The target was a bacterial GIY-YIG domain-containing protein.

Target sequence: MAYSVYILKSKIDGNLYIGQTENISRRLEAHFEGHVKSTKNRRPLTLVHIEHFDSRSEAMRREKEIKRISSKDFKRRLRKRSFG

Starting nanobody, numbered sequentially along the chain: EVQLVESGGGLVEAGGSLRLSCVASGLTLGNVVMAWFRQVPGQEREFVSHIIWETGFIYYADSVKGRFTISRDNAKNAMYLQMNELKPDDTAVYYCAAFEIRVGPADPLDFYEFWGQGTQVTVSS

Predicted structure:
Amino acid sequence: MAYSVYILKSKIDGNLYIGQTENISRRLEAHFEGHVKSTKNRRPLTLVHIEHFDSRSEAMRREKEIKRISSKDFKRRLRKRSFG
Amino acid sequence: EVQLVESGGGLVEAGGSLRLSCVASGLTLGNVVMAWFRQVPGQEREFVSHIIWETGFIYYADSVKGRFTISRDNAKNAMYLQMNELKPDDTAVYYCAAFEIRVGPADPLDFYEFWGQGTQVTVSS
């Protein structure tokens, strides 16, 4: 299992970051340590979801699917479930 | 049926230490993220730390880094939080939480689907 799709939630803006990676531990460390430009100013970040895939193409397709979910409905549901 | 049960909370003076435990039952921990959250009445739950069980990858919130240590015991199906150099600001109910890592697509609305009932930590000045 070489590919992961993951979701981070920003404490500052309450919005999600959806990403794909071949190395979840290294990628999460980069986000948390402020080495990813798109999330650097959105920290603190919380890991809230991981899915594993055997191929990059499956992971990339899934990442796009998650990003296409209505962000208004998605954010509303996640606020109610993840942190109260 | 999955259950998470916290213990180890109590009253301690500032600068002191406590060790929290979270014992899981009905959950196979091989593909799990387990986490500690805390909550002060009237505020949202705050992330404290997590561990990705299989890899041992650990992350701490900045407010506790260097003072708190998360660990695990596979034989006991347990996660621990060693809290050192406690401050009054650490006073809260501490919750154990978990979500399963899925192989293949999953419903992303299942974030932290399992929660314990909480254990009170009170740090006096």
């Amino acid at each position: 299992m070489a590919y992961s799709v993951y979701i981070l939630k920003s404490k500052i803006d309450g919005n999600l970051y959806i990403g794909q990676t071949e190395n979840i531990s290294r990628r999460l460390e980069a986000h948390f340590e402020g080495h990813v430009k798109s999330t650097k100013n959105r920290r603190p970040l919380t890991l809230v979801h991981i899915e594993h895939f055997d191929s990059r193409s499956e992971a990339m397709r899934r990442e796009k699917e998650i990003k296409r979910i209505s962000s208004k409905d998605f954010k509303r549901r996640l606020r109610k479930r993840s942190f109260g | 049926e999955v259950q998470l049960v916290e213990s180890g909370g109590g009253l301690v003076e500032a600068g002191g230490s406590l060790r929290l435990s979270c014992v899981a039952s009905g959950l196979t921990l091989g593909n799990v993220v387990m986490a500690w959250f805390r909550q002060v009445p009237g505020q949202e739950r705050e992330f404290v730390s997590h561990i990705i069980w299989e890899t041992g990858f650990i992350y701490y919130a900045d407010s506790v880094k260097g003072r708190f240590t998360i660990s695990r015991d596979n034989a006991k199906n347990a996660m621990y939080l060693q809290m050192n150099e406690l401050k009054p600001d650490d006073t809260a109910v501490y919750y154990c939480a978990a979500f399963e890592i899925r192989v293949g697509p999953a419903d992303p609305l299942d974030f932290y689907e399992f929660w314990g009932q909480g254990t009170q930590v009170t740090v006096s000045s």

Every structure and binding outcome here was computed, with the modelled interface standing in for a measurement.

## Variant 1

For the binder carrying Y59R+F99D+P105D, predicted association with the target was strongly disfavored relative to the starting design, which remained the running best. In CDR2, Y59 had touched target F32. In CDR3, F99 had covered target strand residues L47 to I50, and P105 had rested on target F53 and R62. The variant had no reliable pose, perhaps because charges replaced rings at largely nonpolar contacts.

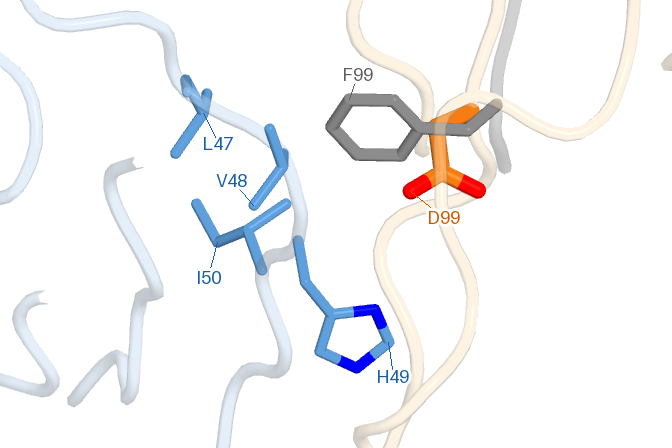
F99D beside target L47, V48, H49 and I50, with the old side chain gray, the new one orange and the target's residues blue. Only one of the repeated predictions is pictured each time, with dashes for its possible hydrogen bonds; the discussion ignores those that don't recur across predictions.

## Variant 2

Scoring F99M+P108Q+F111Q suggested much poorer binding, and the swaps were dropped. Besides F99 on the strand, the binder's CDR3 had placed P108 against target H49 and F74, and F111 against target I7, V48, H49 and L78. No dependable complex emerged. Trading three rings for flexible chains may have loosened the loop's fit.

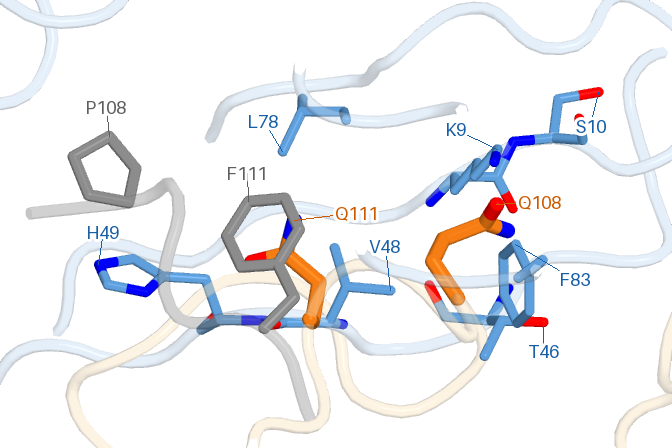
F111Q and P108Q, laid onto the earlier pose, near target V48, H49 and L78.

## Variant 3

All told, the I101P+D110A+F111R variant was predicted to bind far more weakly and was set aside. Binder I101 had lain against target I50 and H52, and binder D110 had formed a salt bridge with target R81. The new pose was too uncertain to read. Alanine could not keep that bridge, arginine brought charge toward a nonpolar patch, and proline may have distorted the loop.

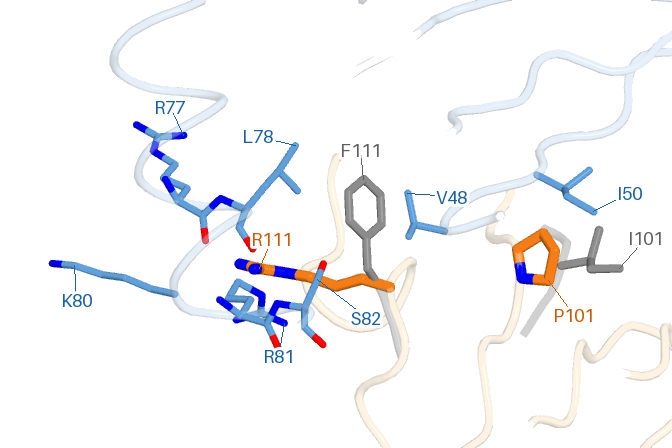
F111R and I101P, laid onto the earlier pose, with target V48, I50, L78 and R81.

## Variant 4

With I52L+Y59F+L109I, the binder held the target less firmly in the model, so the starting design stayed. Binder position 52 in CDR2 remained marginal, and F59 still met target F32. L109 had contacted target F74 and R77 and made a backbone hydrogen bond to R81, whereas I109 sat against target I7, H49, I66 and F74. Binder F111 lost target I7 and binder Y112 lost target V48, suggesting that the new packing displaced its neighbors.

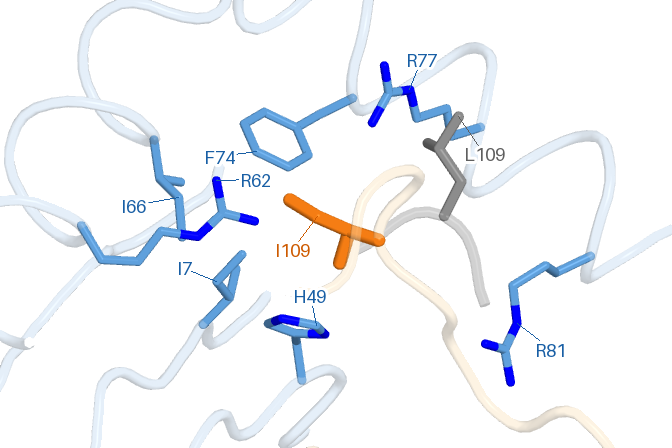
L109I among target I7, H49, I66, F74, R77 and R81.

## Variant 5

The A106G+L109S+F111G variant was scored against the running best. Its predicted binding was better, and all three swaps were carried forward. Binder G106 kept alanine's backbone hydrogen bonds to target E51 and R62. S109 had no stable contact and G111 only grazed target V48, while binder F37 and Y112 lost their packing on target F83 and V48. These losses did not explain the gain, although a less bulky CDR3 may have settled more easily.

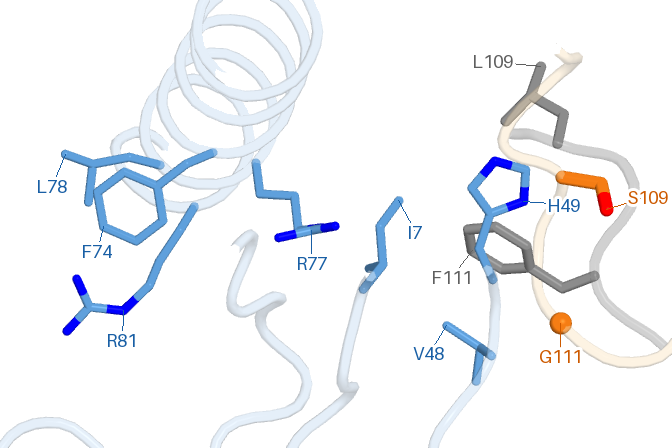
F111G and L109S near target V48, H49, F74 and L78.

## Variant 6

On the computed evidence, F99D+P105M was a large loss for binding, and it was not kept. The model could not place the binder with confidence once F99 on target L47 to I50 and P105 on target F53 and R62 were replaced. As in variant 1, burying aspartate against a mostly hydrophobic strand was a plausible cause, though it was not tested alone.

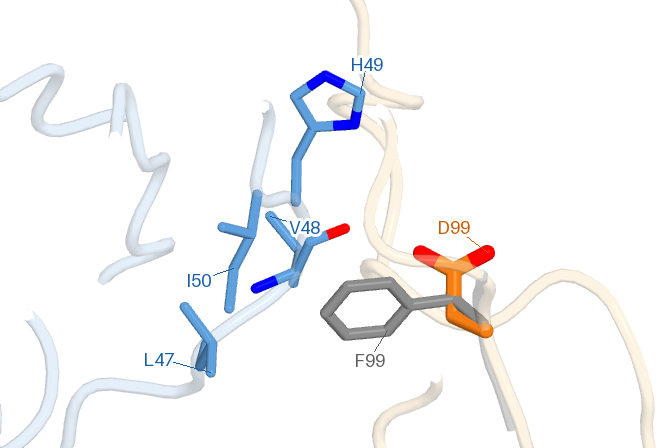
F99D, laid onto the earlier pose, against target L47, V48, H49 and I50.

## Variant 7

For the binder carrying H50R+G106N+Y112M, modelled association was heavily disfavored, leaving the running best unchanged. Binder H50 in CDR2 had touched target F32 and L47, G106 had bonded to target E51 and R62, and Y112 had hydrogen-bonded to the target's L47 backbone. No trustworthy pose remained. Methionine lacks tyrosine's hydroxyl, and the other two swaps may have crowded close contacts.

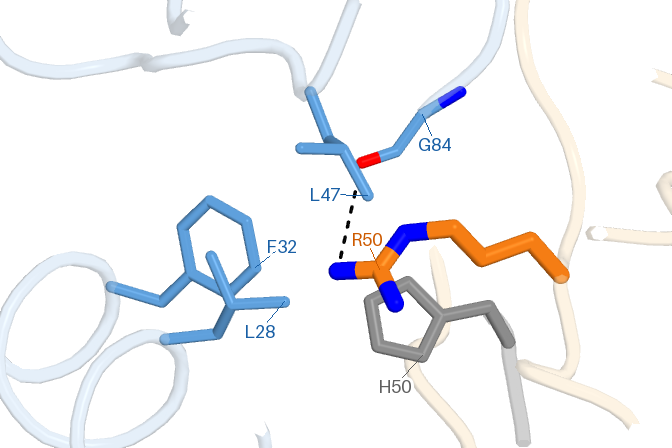
H50R near target L28, F32 and L47.

## Variant 8

Scoring E54D+E100R suggested better binding, and the pair joined the running best. Binder position 54 in CDR2 had no lasting target contact before or after, and position 100 in CDR3 only brushed target I50 with either side chain. Direct contacts therefore gave no explanation. The charge reversal might have altered loop shape or longer-range electrostatics.

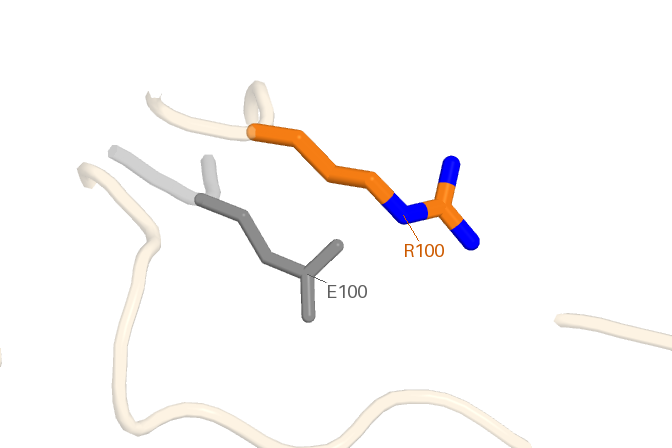
E100R, with no target residue close enough to be drawn.

## Variant 9

All told, the F99P+I101L+S109D variant was expected to bind much more weakly and was discarded. Binder F99 and I101 had together covered the target strand from L47 to H52, and S109 by now touched target F74. The variant yielded no credible pose. Proline removed the aromatic ring and constrained the backbone, while aspartate put a charge near target F74, and either could have hurt.

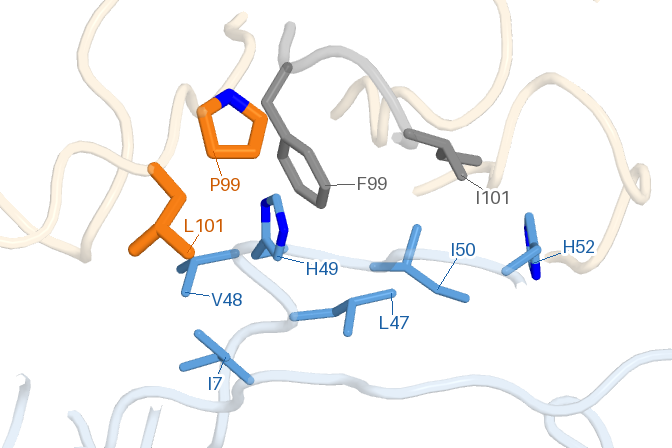
F99P and I101L along target L47 to I50 and H52.

## Variant 10

With G104R+P105S, the binder was predicted to hold the target less firmly, and neither swap was retained. Binder G104 had paired backbone to backbone with target H52, but R104 only skimmed target E51. S105 lost proline's packing on target F53 and scarcely reached R62. Binder G106 and Y112 lost their bonds to target E51 and L47. New contacts from binder D54, P108 and S109 to target H52, I69 and H49, respectively, apparently did not compensate.

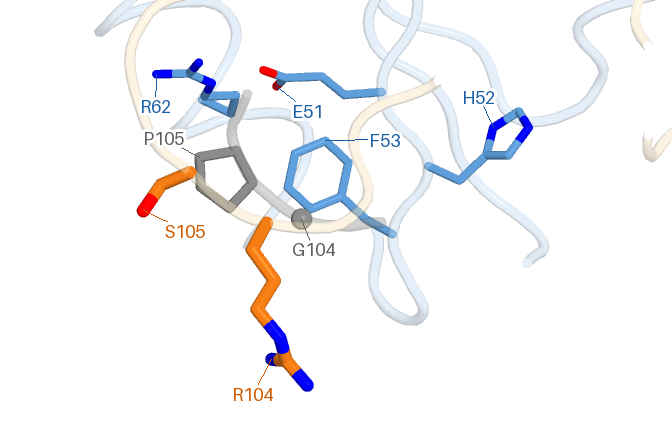
G104R and P105S beside target E51, H52, F53 and R62.

## Variant 11

Scored against the running best, the S109P+D110N variant was judged worse in predicted binding and was dropped. Binder position 109 moved from target F74 onto I7, H49 and I66. N110 lost aspartate's backbone hydrogen bond to target R81, and binder G106 lost its bond to target E51. As in variant 4, a nonpolar residue at 109 reached this patch while contacts elsewhere gave way, hinting at a strained loop.

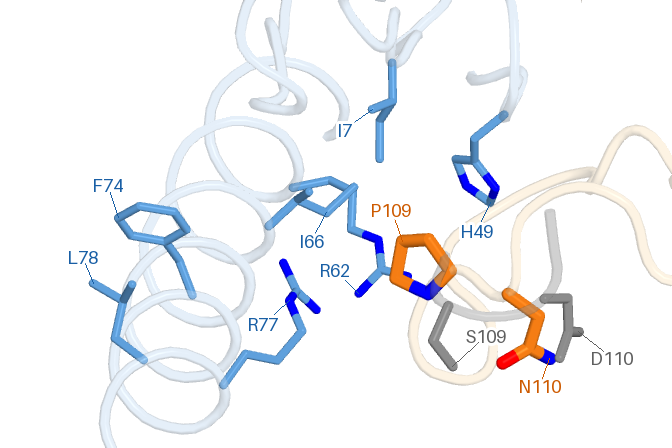
S109P and D110N near target I7, H49, I66 and F74.

## Variant 12

By the model's account, V103P+G104R+P105L was a major loss for binding, so the running best stood. Binder position 103 stayed peripheral. R104 kept the backbone pairing with target H52 and took over packing on F53, while L105 made only glancing contact with target E51 and R62. Binder S109 gained a backbone bond to target H49, but G106 and Y112 again lost their bonds to target E51 and L47. The bulkier turn probably unseated the rest of CDR3.

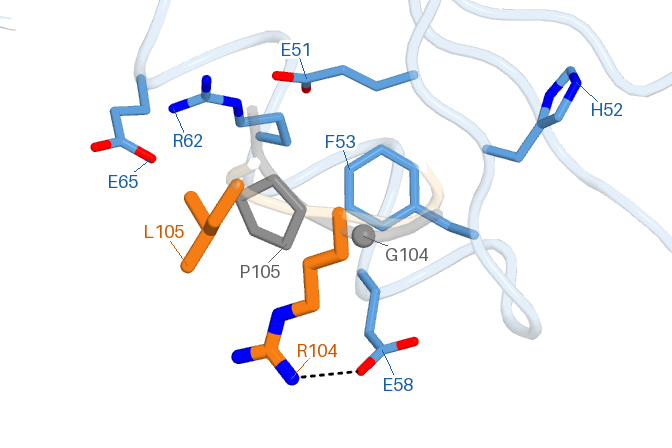
G104R and P105L beside target E51, H52, F53 and R62.

## Variant 13

For the binder carrying Y59L+R102N+G106L, predicted association was disfavored, and the swaps were not adopted. L59 touched target L28 and F32 but lost tyrosine's hydrogen bond to the F32 backbone. R102 had paired with the backbone of target I50 and H52 and leaned on E51, whereas N102 kept that pairing only at I50, with a different bond to H52. L106 lost glycine's bonds to target E51 and R62. Binder H50, G104 and P105 also lost contacts, suggesting that the turn had little room for leucine.

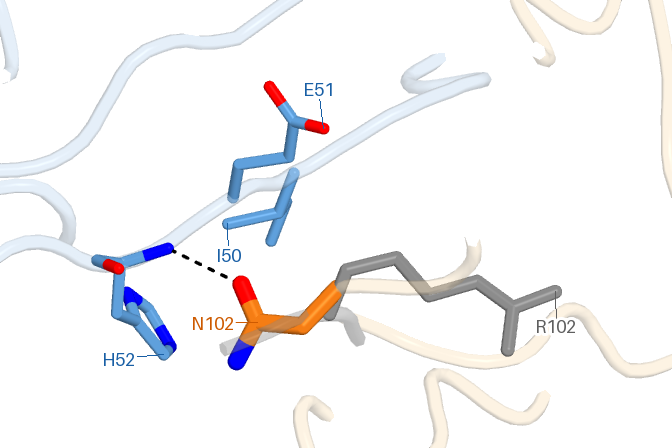
R102N alongside target I50, E51 and H52.

## Variant 14

Scoring V103R+P105G+S109G suggested essentially unchanged binding, so the running best was kept. Binder R103 formed a salt bridge with target D54, where valine had only grazed H52, and framework F37 regained target F83. Meanwhile, binder G105 gave up target F53, G109 left target F74, and Y112 lost its bond to target L47. Gains and losses may have cancelled.

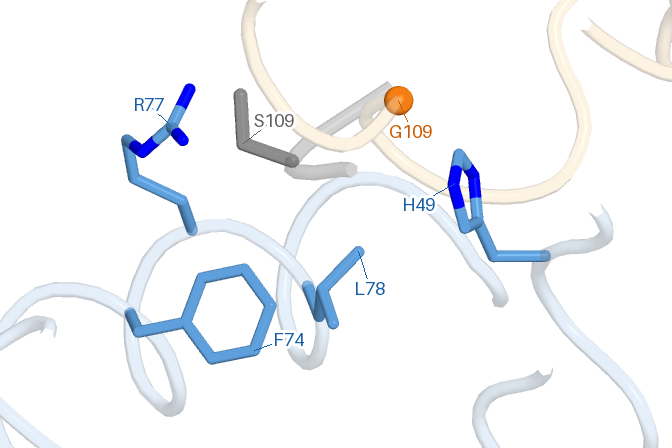
S109G near target H49, F74, R77 and L78.

## Variant 15

All told, the Y59N+S109T+G111H variant was predicted to bind more strongly and became the running best. Binder N59 stayed against target F32 without tyrosine's hydrogen bond. T109 exchanged packing on target F74 for light contact with I7, V48 and H49, and H111, like glycine, only brushed target V48. The contacts did not account for the improvement, and no single swap could be credited.

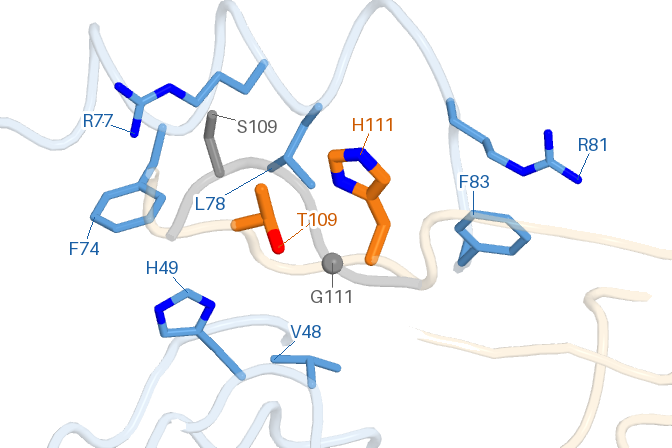
S109T and G111H near target V48, H49, F74 and L78.

## Variant 16

With V103L+G106Y+H111Y, the modelled binder held the target far less firmly, and the variant was rejected. Binder L103 gained packing on target H52, but Y106 kept only the bond to target E51, losing R62, and Y111 lay loosely by target L78 and R81. The pose shifted, separating binder H50 from target F32, F99 from target L47, and R102 from the target's I50 backbone. The added bulk may have pushed the binder out of register.

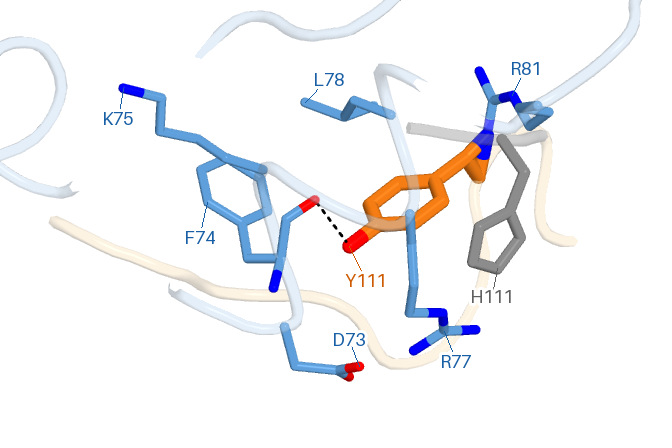
H111Y, with the old binder laid onto the new pose, near target F74, L78 and R81.

## Variant 17

The F57E+R102Y+D110L variant was compared with the running best. Its computed binding was far worse, and it was not kept. Binder F57 in CDR2 had covered target helix residues S25, L28, E29 and F32, R102 had paired with the target strand, and D110 had come to rest on target L16 and L78. No convincing pose was found. Glutamate plausibly hurt by removing a ring and bringing a like charge toward target E29.

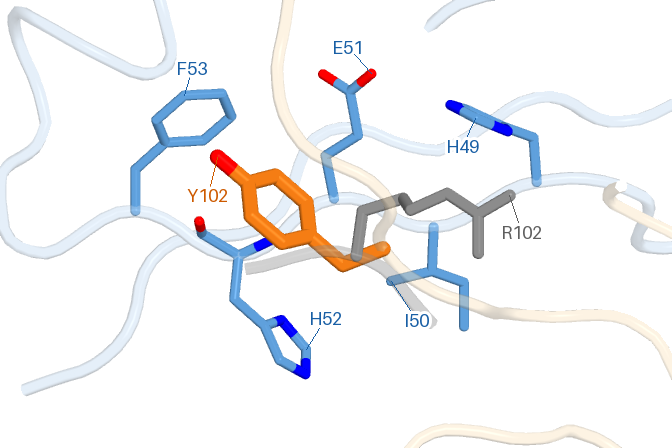
R102Y, laid onto the earlier pose, along target H49 to F53.

## What the predictions favored

The best design overall was variant 15, which differed from the start by E54D+Y59N+E100R+A106G+L109T+F111H. It had a confidently modelled interface and was predicted to bind far better than the starting nanobody.

Final sequence: EVQLVESGGGLVEAGGSLRLSCVASGLTLGNVVMAWFRQVPGQEREFVSHIIWDTGFINYADSVKGRFTISRDNAKNAMYLQMNELKPDDTAVYYCAAFRIRVGPGDPTDHYEFWGQGTQVTVSS

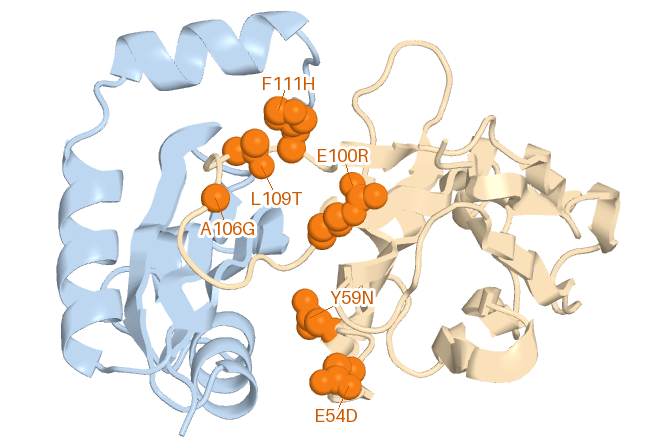
The final complex, with the target pale blue, the binder pale orange and side chains that differ from the start as orange spheres.

Since swaps always came in groups, preferences at single positions were inferences. The predictions favored a CDR3 lying along the target's L47 to F53 strand, with aromatic F99 and aliphatic I101 covering it and the backbones of R102 and G104 pairing with it. Binder G106 bonded to target E51 and R62, and the hydrogen bond from Y112 to target L47 completed the arrangement. On the target's helices, the favored design placed the ring of F57 over L28 and F32, supported by H50 and N59, with P105 against R62 and P108 against I66 and F74.

The predictions also favored glycine at binder positions 104 and 106 and a small, uncharged polar residue at 109, while 111 did not need its original phenylalanine. They argued against replacing F99, putting acidic residues on the hydrophobic contacts, or adding bulk at 104 to 106. Extra packing was not favored when it came at the cost of hydrogen bonds along the target's strand.